# Substitutions in a nanobody designed against a Peronosporaceae PX domain-containing protein

## Sequences and site

Target, a PX domain-containing protein from Peronosporaceae (possibly a single domain of it): MTYEILGVTRANKVMMYHIYAIDRATGERVLSIPKRFSEFNQLHEQLKVMKVPSASNLPKLPKPSVRSFLRGRRSKKTIEIREKAFGDFLHYIRDHEDLHESAAFQQFIAK

Starting binder, a 113-residue nanobody: DVQLVESGGGLVQPGGSLRLSCAASESILSKSSMAWYRQGPGEQRELVAVIFSTGITFYADSVKGRFTISRDNAKNMVYLLMSNLRPEDTAVYYCNRFSREPWGQGTQVTVSS

Predicted starting complex, target first:
């Protein structure tokens, strides 16, 4: 299974990053999981405090910017930076079974 | 390394039912997301069903409403209940943890009148 961000949309002035869970052997899209920036941050914080070997090397996420949110939509460049960072974060989880099978990640993809 | 063994295949008439079983050499099945795949003659392997560790399921459109994936954590088993079988369901069926090598030998299902 791999996780790819294949679209970004607006919902009520919030940017939604569409994660697709894709079976690597067949290319089948198994889940479509829209998530916002704050949900990625929450997951990152939950994984960071886990007492498992892979938690110490979690890829960093971009810092939240309340000011940019309050002033309207994020720039195209900011969205691209976030897509890359979220993608790398999801790929790290994919590659580390202790994180992939964690309750935090499994609940994240279940919503 | 976890070894997965598929069983429960056989010859069945159209409209019939079979239950496939997936056994693991370790208790990892109780904590892992698991999937069933199938490969028909001369075809590529296709995803049939998924059960996530949360219990959420996915089914390929071709089997929705006919197949049920389930888990028995006490027995370290994953099942595929196949109902209302059709000739196009004829394939070798494999269980796997999302396409991790190595694949098992699979179990043959043949649906023929």
């Amino acid at each position: 299974m791999t996780y790819e961000i294949l679209g970004v949309t607006r919902a009520n002035k919030v940017m939604m990053y569409h994660i697709y869970a894709i079976d690597r052997a067949t290319g089948e899209r198994v889940l479509s999981i829209p998530k916002r920036f704050s949900e990625f941050n929450q997951l990152h914080e939950q994984l960071k405090v886990m007492k498992v070997p892979s938690a110490s090397n979690l890829p960093k996420l971009p810092k939240p910017s309340v000011r940019s949110f309050l002033r309207g939509r994020r720039s195209k460049k900011t969205i691209e930076i976030r897509e890359k960072a979220f993608g790398d974060f999801l790929h790290y989880i994919r590659d580390h079974e202790d994180l992939h099978e964690s309750a935090a990640f499994q609940q994240f993809i279940a919503k | 390394d976890v070894q997965l063994v598929e069983s429960g295949g056989g010859l069945v008439q159209p409209g019939g039912s079979l239950r496939l079983s997936c056994a693991a050499s370790e208790s990892i099945l109780s904590k892992s997301s698991m999937a069933w795949y199938r490969q028909g003659p001369g075809e590529q392997r296709e995803l049939v069903a998924v059960i996530f560790s949360t219990g959420i399921t996915f089914y390929a459109d071709s089997v929705k409403g006919r197949f049920t994936i389930s888990r028995d954590n006490a027995k370290n088993m994953v099942y595929l209940l196949m109902s209302n079988l059709r000739p196009e369901d004829t394939a070798v069926y494999y269980c796997n943890r999302f396409s991790r090598e190595p694949w098992g030998q699979g179990t043959q299902v043949t649906v023929s009148s």

The site comprises the target's Met1, a loop around Asp23 to Glu28, the strand residues Val30 and Leu31, and a helical stretch from Glu97 to Ala110. The binder initially sets CDR2 against the strand and the helical stretch, CDR3 against Met1, the loop and Glu97, and CDR1 against Glu101. Its framework residues Tyr37 and Leu47 also meet the loop.

All structures, and the effect of every sequence change, are computed rather than measured. Numbering is sequential along each chain and follows no antibody scheme. Substitutions are always in the binder, and each mutant is built on and compared with the reference, the best design up to that point.

## The three CDRs across the site

Mutant 1 combines p.Ser32Gly, p.Val50Ile, p.Ser53Ile and p.Ser99Arg. On the target, Ser32 grazes Glu101, Val50 touches Val30, Ser53 hydrogen-bonds to Gln106, and Ser99 hydrogen-bonds to Asp23 beside Ala25. The combination counts as a large loss for predicted binding. No reliable pose emerges. Arginine may be too long for the space Ser99 occupies, but no substitution is isolated.

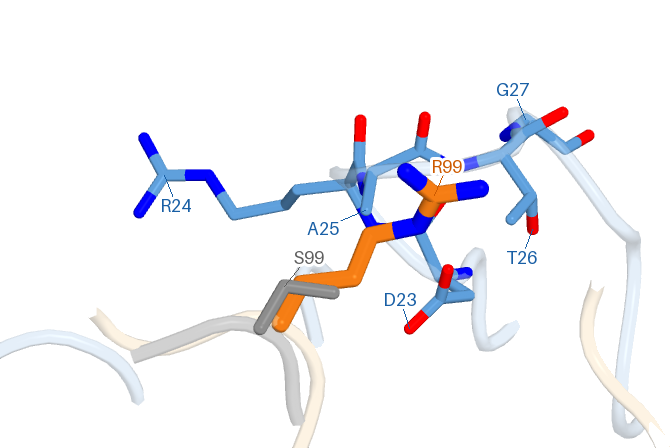
p.Ser99Arg laid onto the reference pose near target Asp23, Arg24, Ala25 and Thr26, with the old side chain gray, the new one orange and target residues blue. These views use one predicted model apiece and draw its polar contacts as dashes; the discussion ignores those that don't recur across predictions.

Mutant 2 carries p.Ser33Phe, p.Thr54Arg, p.Gly55Ala and p.Glu101Lys. Ser33 makes a backbone hydrogen bond to target Glu101 and Thr54 lies against target Gln106 and Gln107, while the binder's Gly55 and Glu101 have no stable partner. The main finding is a stronger predicted interaction, and all four substitutions are carried forward. Phe33 rests against target Gln106 and Ile109. The other new residues make no steady contact, and binder Ser53 and Tyr37 lose target Gln106 and Thr26, respectively. Burial of the new ring is a plausible cause, although the added positive charge could also suit this partly acidic site.

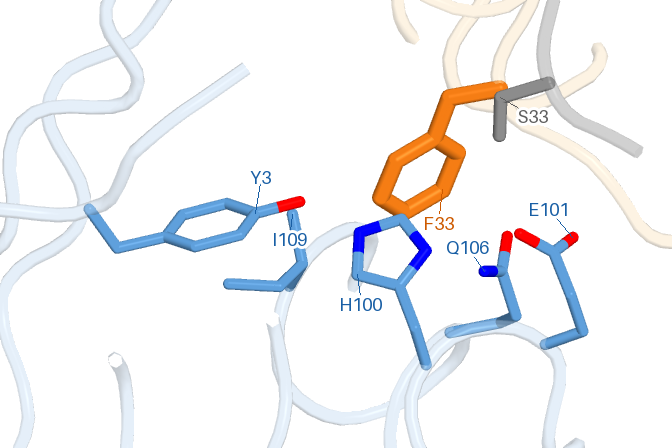
p.Ser33Phe with target Tyr3, His100, Glu101, Gln106 and Ile109.

Mutant 3 pairs p.Ile56His with p.Phe98Arg. Ile56 touches target Leu31 and Ala110, and Phe98 touches target Met1. The result is a mutant predicted to bind worse. The pose shifts, neither new residue finds a lasting partner, and binder Arg100 loses its salt bridge to target Glu97. Giving up both hydrophobic side chains together may leave the binder less firmly seated.

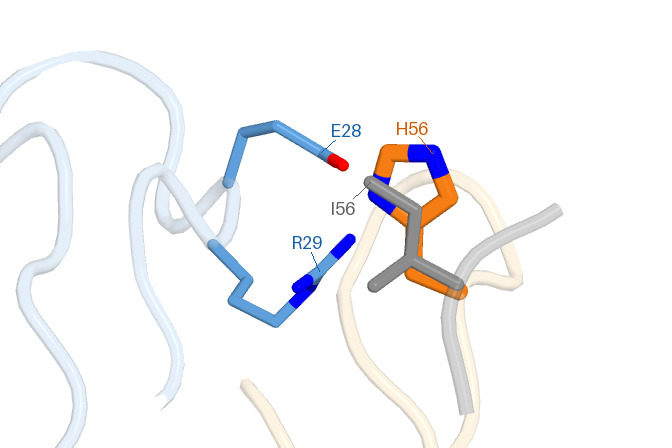
p.Ile56His near target Glu28 and Arg29, with the old binder laid onto the new pose.

## CDR2 along the target's strand and helical stretch

Mutant 4 combines p.Ile56His with p.Thr57Asn. Ile56 again starts against target Leu31 and Ala110, whereas Thr57 has no regular contact. In this mutant the modelled interaction is strengthened, and both substitutions join the reference. His56 only brushes Leu31 and Asn57 stays clear of the target, but binder Phe33, Arg54 and Ala55 gain contacts with target His100, Gln107 and Leu31, respectively. The benefit may therefore come from the way neighboring residues settle. Histidine at position 56 evidently does not weaken the prediction in every context.

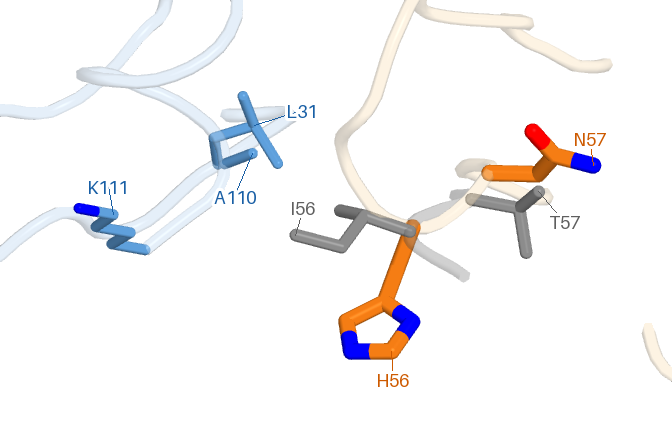
p.Ile56His and p.Thr57Asn with target Leu31, Ala110 and Lys111.

Mutant 5 carries p.Phe52Ile and p.Ser53Asn. Phe52 spans target Met1, Val30 and Leu31, and Ser53 lies against target Gln106. This binder is a far weaker predicted hit than the reference. Ile52 keeps only Leu31, while Asn53 touches target Ala110 and hydrogen-bonds to its backbone. Binder Phe33 loses target His100 and Gln106, and Arg54 loses Gln107. The new hydrogen bond apparently cannot repay the lost packing.

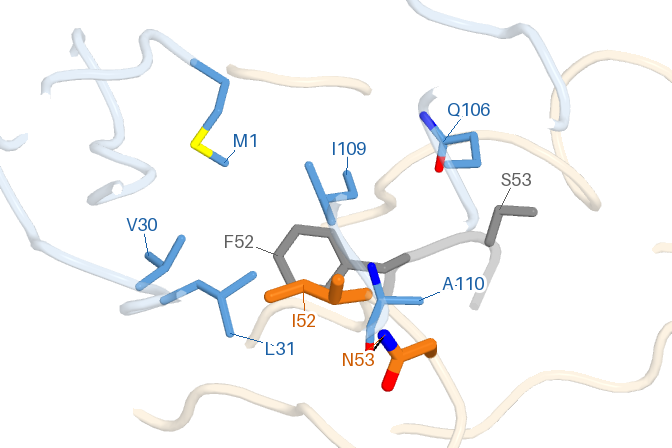
p.Phe52Ile and p.Ser53Asn with target Met1, Val30, Leu31, Gln106, Ile109 and Ala110.

Mutant 6 has only p.Phe58Ile, replacing a ring that lies over target Glu28 and Val30. With this substitution, much looser binding is predicted. The binder can no longer be placed with confidence. Since isoleucine is also hydrophobic, the position probably depends on the reach and flat face of the ring.

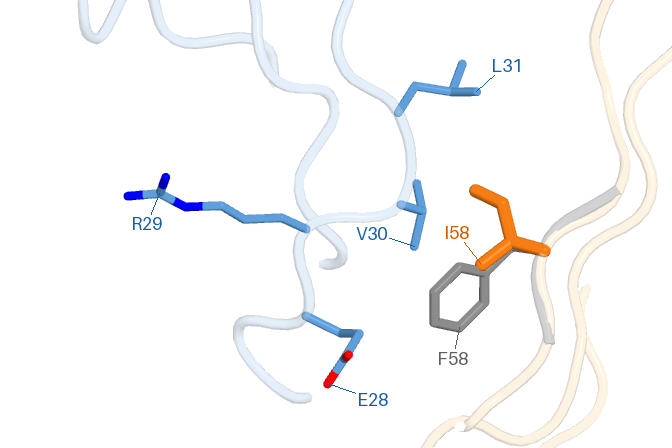
p.Phe58Ile laid onto the reference pose beside target Glu28, Arg29, Val30 and Leu31.

Mutant 7 introduces p.Ser53Ala, where the serine touches target Gln106. It rates as a gain for predicted binding and becomes the reference. Ala53 keeps that contact, while binder Ser32 loses a hydrogen bond to target Glu101. The contacts do not explain the gain, though a hydroxyl that no longer bonds to Gln106 may be costly to bury.

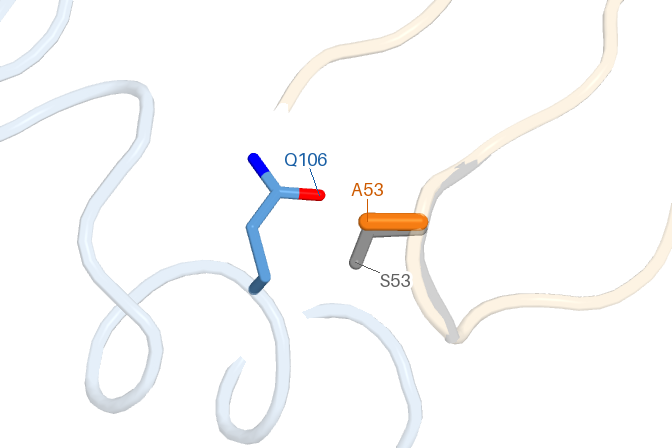
p.Ser53Ala beside target Gln106.

## CDR3 and the helical side of the site

Mutant 8 tests p.Phe98Arg alone, removing the ring that touches target Met1. The point to note is that the predicted interaction stays about the same, so the reference is unchanged. Arg98 forms a salt bridge with target Glu97, which seems to balance the lost hydrophobic contact.

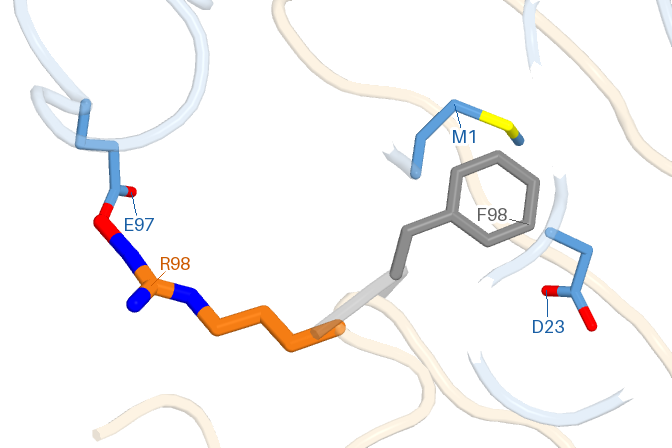
p.Phe98Arg with target Met1, Asp23 and Glu97.

Mutant 9 combines p.Lys31Gly and p.Arg54Pro. Lys31 lightly contacts target Glu101 and Gln106, and Arg54 runs along target Gln106 and Gln107. This mutant is expected to bind far worse. It yields no dependable pose. Glycine adds backbone freedom and proline restricts it, so either could reshape its loop as well as removing a long, positive side chain.

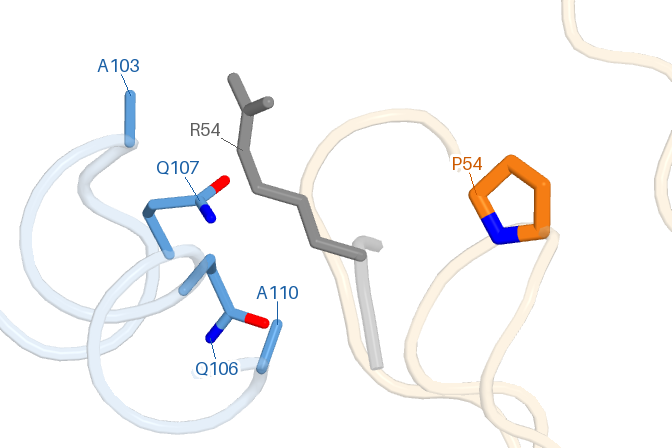
p.Arg54Pro laid onto the reference pose near target Ala103, Gln106, Gln107 and Ala110.

Mutant 10 carries p.Ala53Phe and p.Arg100Tyr. Ala53 touches target Gln106, and Arg100 forms a salt bridge with target Glu97. Here the computed interaction is weakened. Phe53 reaches only Gln106 despite its size, and Tyr100 hydrogen-bonds to target Arg24 in place of the salt bridge. Unproductive bulk, the lost charge or both could be responsible.

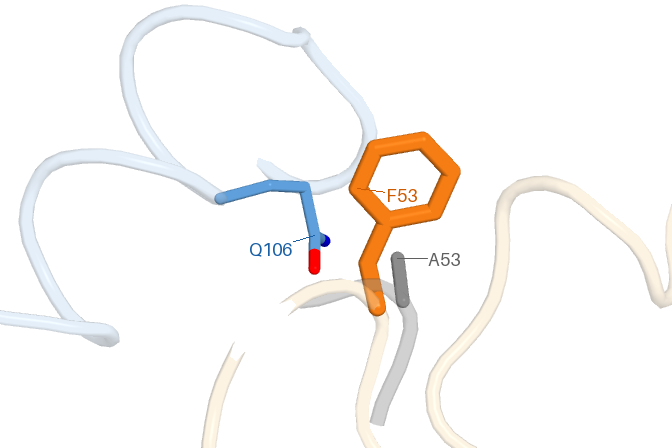
p.Ala53Phe beside target Gln106.

## Around target Met1, Val30 and Leu31

Mutant 11 has only p.Phe52Val. Phe52 sits among target Met1, Val30, Leu31 and Ile109. The valine binder is a much weaker predicted hit than the reference. Its placement becomes uncertain, probably because valine is too short to bridge these hydrophobic residues. The result also suggests that the loss of Phe52 contributes to the decline of mutant 5.

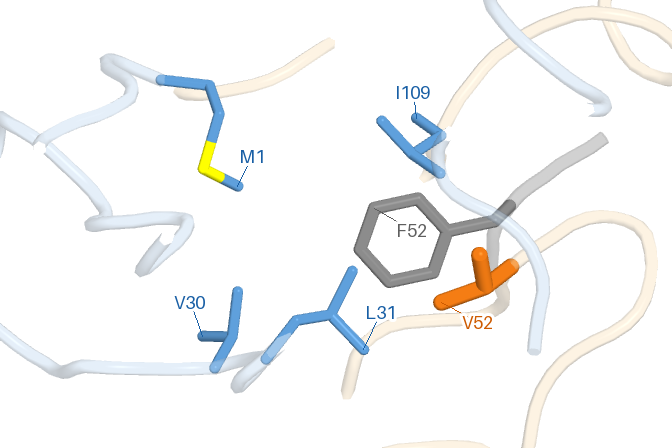
p.Phe52Val with target Met1, Val30, Leu31 and Ile109.

Mutant 12 combines p.Ala53Ser, p.Ala55Tyr, p.His56Phe and p.Phe98Ile. On the target, Ala53 touches Gln106, Ala55 touches Leu31 and Ala110, His56 skims Leu31, and Phe98 meets Met1. Introducing these substitutions loosens predicted binding. Phe56 lies against Leu31 and Ile98 against Met1 and Asp23, and binder Lys31 and Ser99 gain hydrogen bonds. However, Ser53 has no steady partner, Tyr55 only grazes Ala110, and binder Arg54 leaves target Gln106 and Gln107. CDR2 appears to fit the helical stretch less closely, consistent with the earlier preference for alanine over serine at position 53.

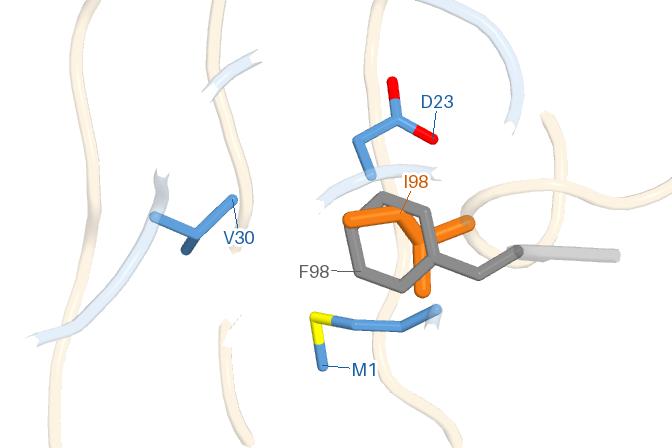
p.Phe98Ile with target Met1, Asp23 and Val30.

Mutant 13 pairs p.Ser32Thr with p.Phe52Tyr. Ser32 touches target Glu101, and Phe52 occupies the cluster of target Met1, Val30, Leu31 and Ile109. The pair ranks as a large loss for predicted binding. No trustworthy pose results. Tyrosine keeps the ring but may push a hydroxyl into nonpolar surroundings, although an effect of Thr32 cannot be excluded.

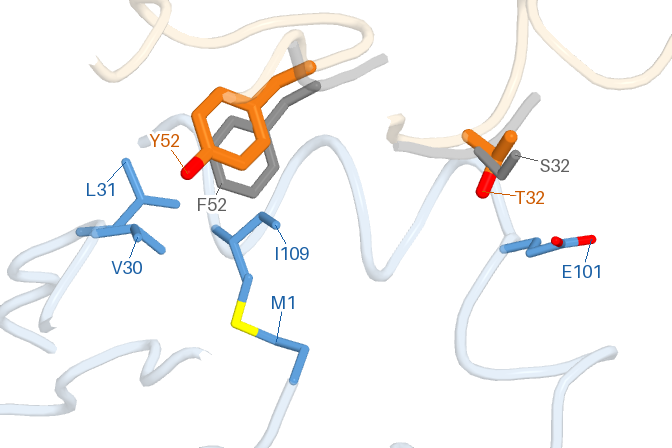
p.Phe52Tyr and p.Ser32Thr laid onto the reference pose with target Met1, Val30, Leu31, Glu101 and Ile109.

Mutant 14 carries p.Leu29Ile and p.Phe58Leu. Leu29 has no consistent target contact, and Phe58 covers target Val30. The essential result is a greatly weakened predicted interaction. The pose is again unresolved. Together with mutant 6, this suggests that aliphatic side chains replace the ring at position 58 poorly, though Ile29 might also disturb CDR1.

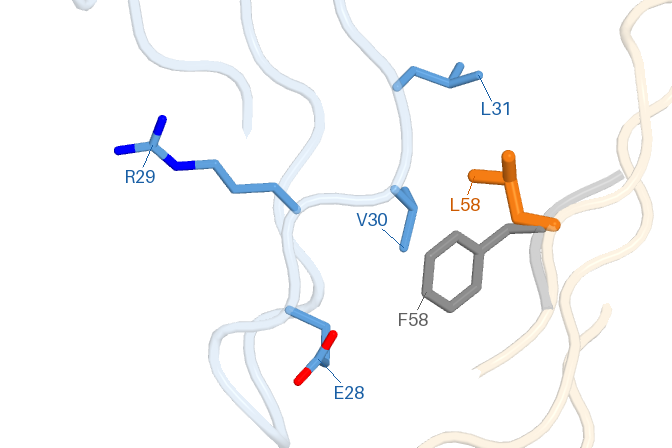
p.Phe58Leu laid onto the reference pose beside target Glu28, Arg29, Val30 and Leu31.

Mutant 15 combines p.Phe33Tyr, p.Ala55Leu, p.Phe58Leu and p.Arg100Lys. On the target, Phe33 contacts Met1, His100 and Gln106, Ala55 contacts Leu31 and Ala110, Phe58 contacts Val30, and Arg100 pairs with Glu97. In sum, this mutant is predicted to bind far worse. No convincing complex is obtained. Loss of Phe58, shared with mutants 6 and 14, may be enough to account for this, so little can be concluded about the other substitutions.

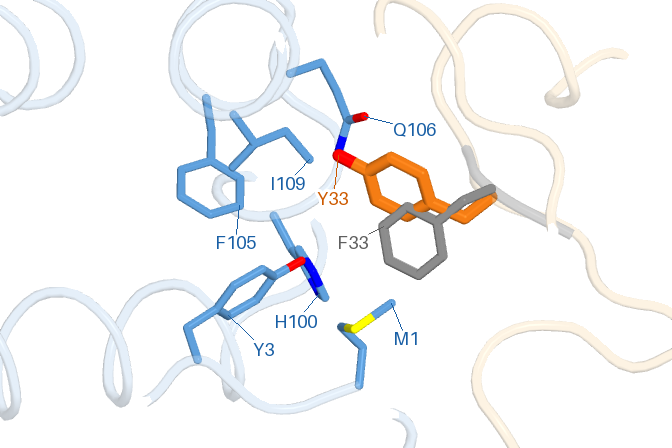
p.Phe33Tyr laid onto the reference pose among target Met1, Tyr3, His100, Phe105, Gln106 and Ile109.

Mutant 16 carries p.Ile28Phe, p.Phe33Trp, p.Phe52Leu and p.Arg54His. Ile28 has no stable partner. On the target, Phe33 meets Met1, His100 and Gln106, Phe52 meets Met1, Val30, Leu31 and Ile109, and Arg54 meets Gln106 and Gln107. In this mutant the modelled interaction is greatly weakened. Trp33 reaches target Met1, Ala21, Leu31 and Ile109 and hydrogen-bonds to Gln106, while His54 keeps the arginine's partners and adds Ala110. Phe28 remains out of contact. Leu52 retains only Leu31, and binder Ala53 and Ala55 lose target Gln106 and Leu31, respectively. The extensive tryptophan contacts apparently do not compensate for a poorer CDR2 fit.

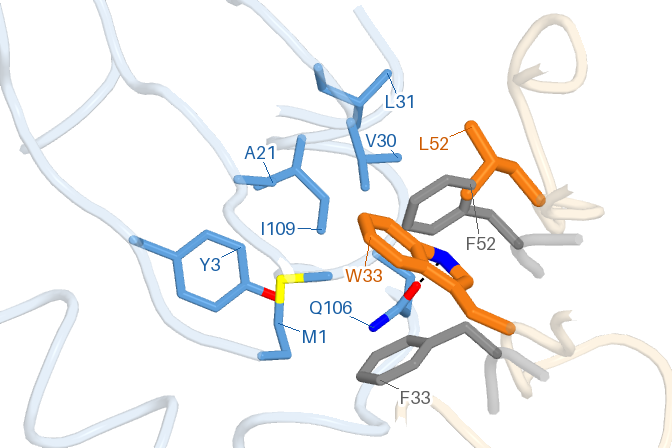
p.Phe33Trp and p.Phe52Leu with target Met1, Tyr3, Ala21, Val30, Leu31, Gln106 and Ile109.

## Around target Glu97 and Glu101

Mutant 17 pairs p.Ser32Lys with p.Phe33Tyr. Ser32 touches target Glu101, and Phe33 touches target Met1, His100 and Gln106. This binder is a predicted hit comparable to the reference, which stays in place. Lys32 forms salt bridges with target Glu97 and Glu101. Tyr33 touches Met1 and hydrogen-bonds to its backbone but gives up His100 and Gln106. The polar gains may offset the lost packing, and Tyr33 is tolerated at least in this pairing.

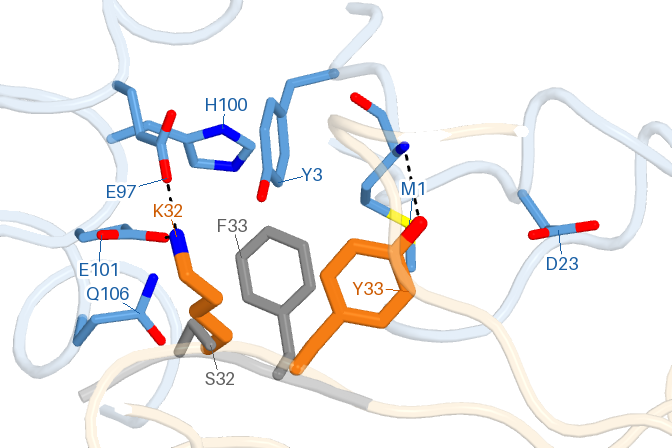
p.Phe33Tyr and p.Ser32Lys with target Met1, Tyr3, Asp23, Glu97, His100, Glu101 and Gln106.

Mutant 18 combines p.Phe98Arg and p.Arg100Lys. Phe98 rests on target Met1, and Arg100 forms a salt bridge with target Glu97. With both substitutions, tighter binding is predicted, and the mutant becomes the reference. Arg98 takes over the bridge to Glu97, while binder Ser99 gains contact with target Arg24 and a backbone-to-backbone hydrogen bond with target Ala25. Lys100 lies near the like charge of Arg24, which is unlikely to help directly. Because p.Phe98Arg alone is neutral on the same background, the gain requires p.Arg100Lys, perhaps because it frees CDR3 to settle against the target loop.

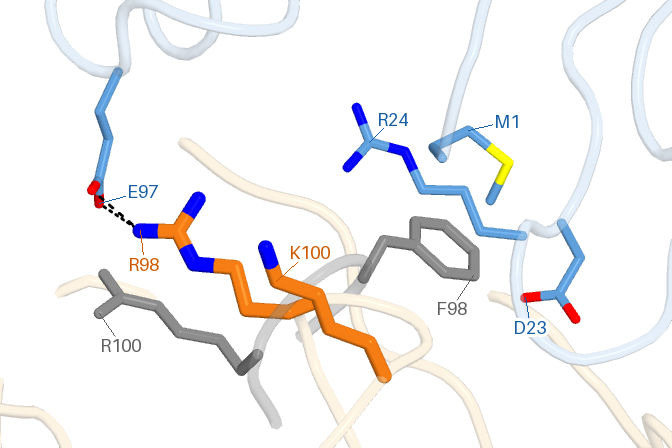
p.Phe98Arg and p.Arg100Lys with target Met1, Asp23, Arg24 and Glu97.

## The assembled interface

Mutant 18 is the best design overall, with a confidently modelled interface and far better predicted binding than the starting nanobody. It carries p.Ser33Phe, p.Ser53Ala, p.Thr54Arg, p.Gly55Ala, p.Ile56His, p.Thr57Asn, p.Phe98Arg, p.Arg100Lys and p.Glu101Lys.

Final sequence: DVQLVESGGGLVQPGGSLRLSCAASESILSKSFMAWYRQGPGEQRELVAVIFARAHNFYADSVKGRFTISRDNAKNMVYLLMSNLRPEDTAVYYCNRRSKKPWGQGTQVTVSS

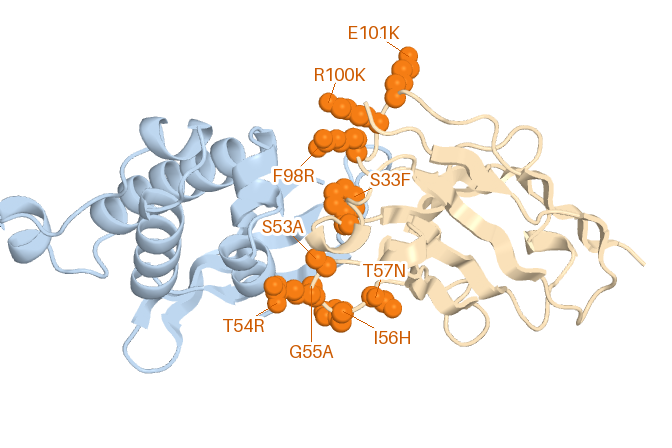
The whole final complex, with the target pale blue, the binder pale orange and side chains that differ from the start as orange spheres.

The predictions most clearly favor phenylalanine at binder position 52, among target Met1, Val30, Leu31 and Ile109, and at position 58, over target Glu28 and Val30. Every mutant replacing either ring fares far worse, including a single substitution at each. An aromatic residue at binder position 33 also appears suitable near target Met1 and His100, though it is never tested alone.

Elsewhere in CDR2, the predictions favor alanine at position 53 against target Gln106. With less certainty, they favor another small residue at 55 against target Leu31 and Ala110, and a long side chain at 54 along target Gln106 and Gln107.

In CDR3, the favored arrangement sets binder Arg97 and Arg98 against the target's acidic Glu97 and Glu101 patch, with Lys100 accompanying Arg98 and a small Ser99 hydrogen-bonded to the target loop. Binder Tyr37 and Leu47 also contact that loop, but they and Arg97 are never varied.

The predictions argue against replacing Phe52 or Phe58, even conservatively. They also disfavor, on evidence from combined substitutions only, bulk at positions 53 and 55 and the pairing of Gly31 with Pro54. An added salt bridge or hydrogen bond brings no assured gain in predicted binding when it comes at the cost of packing.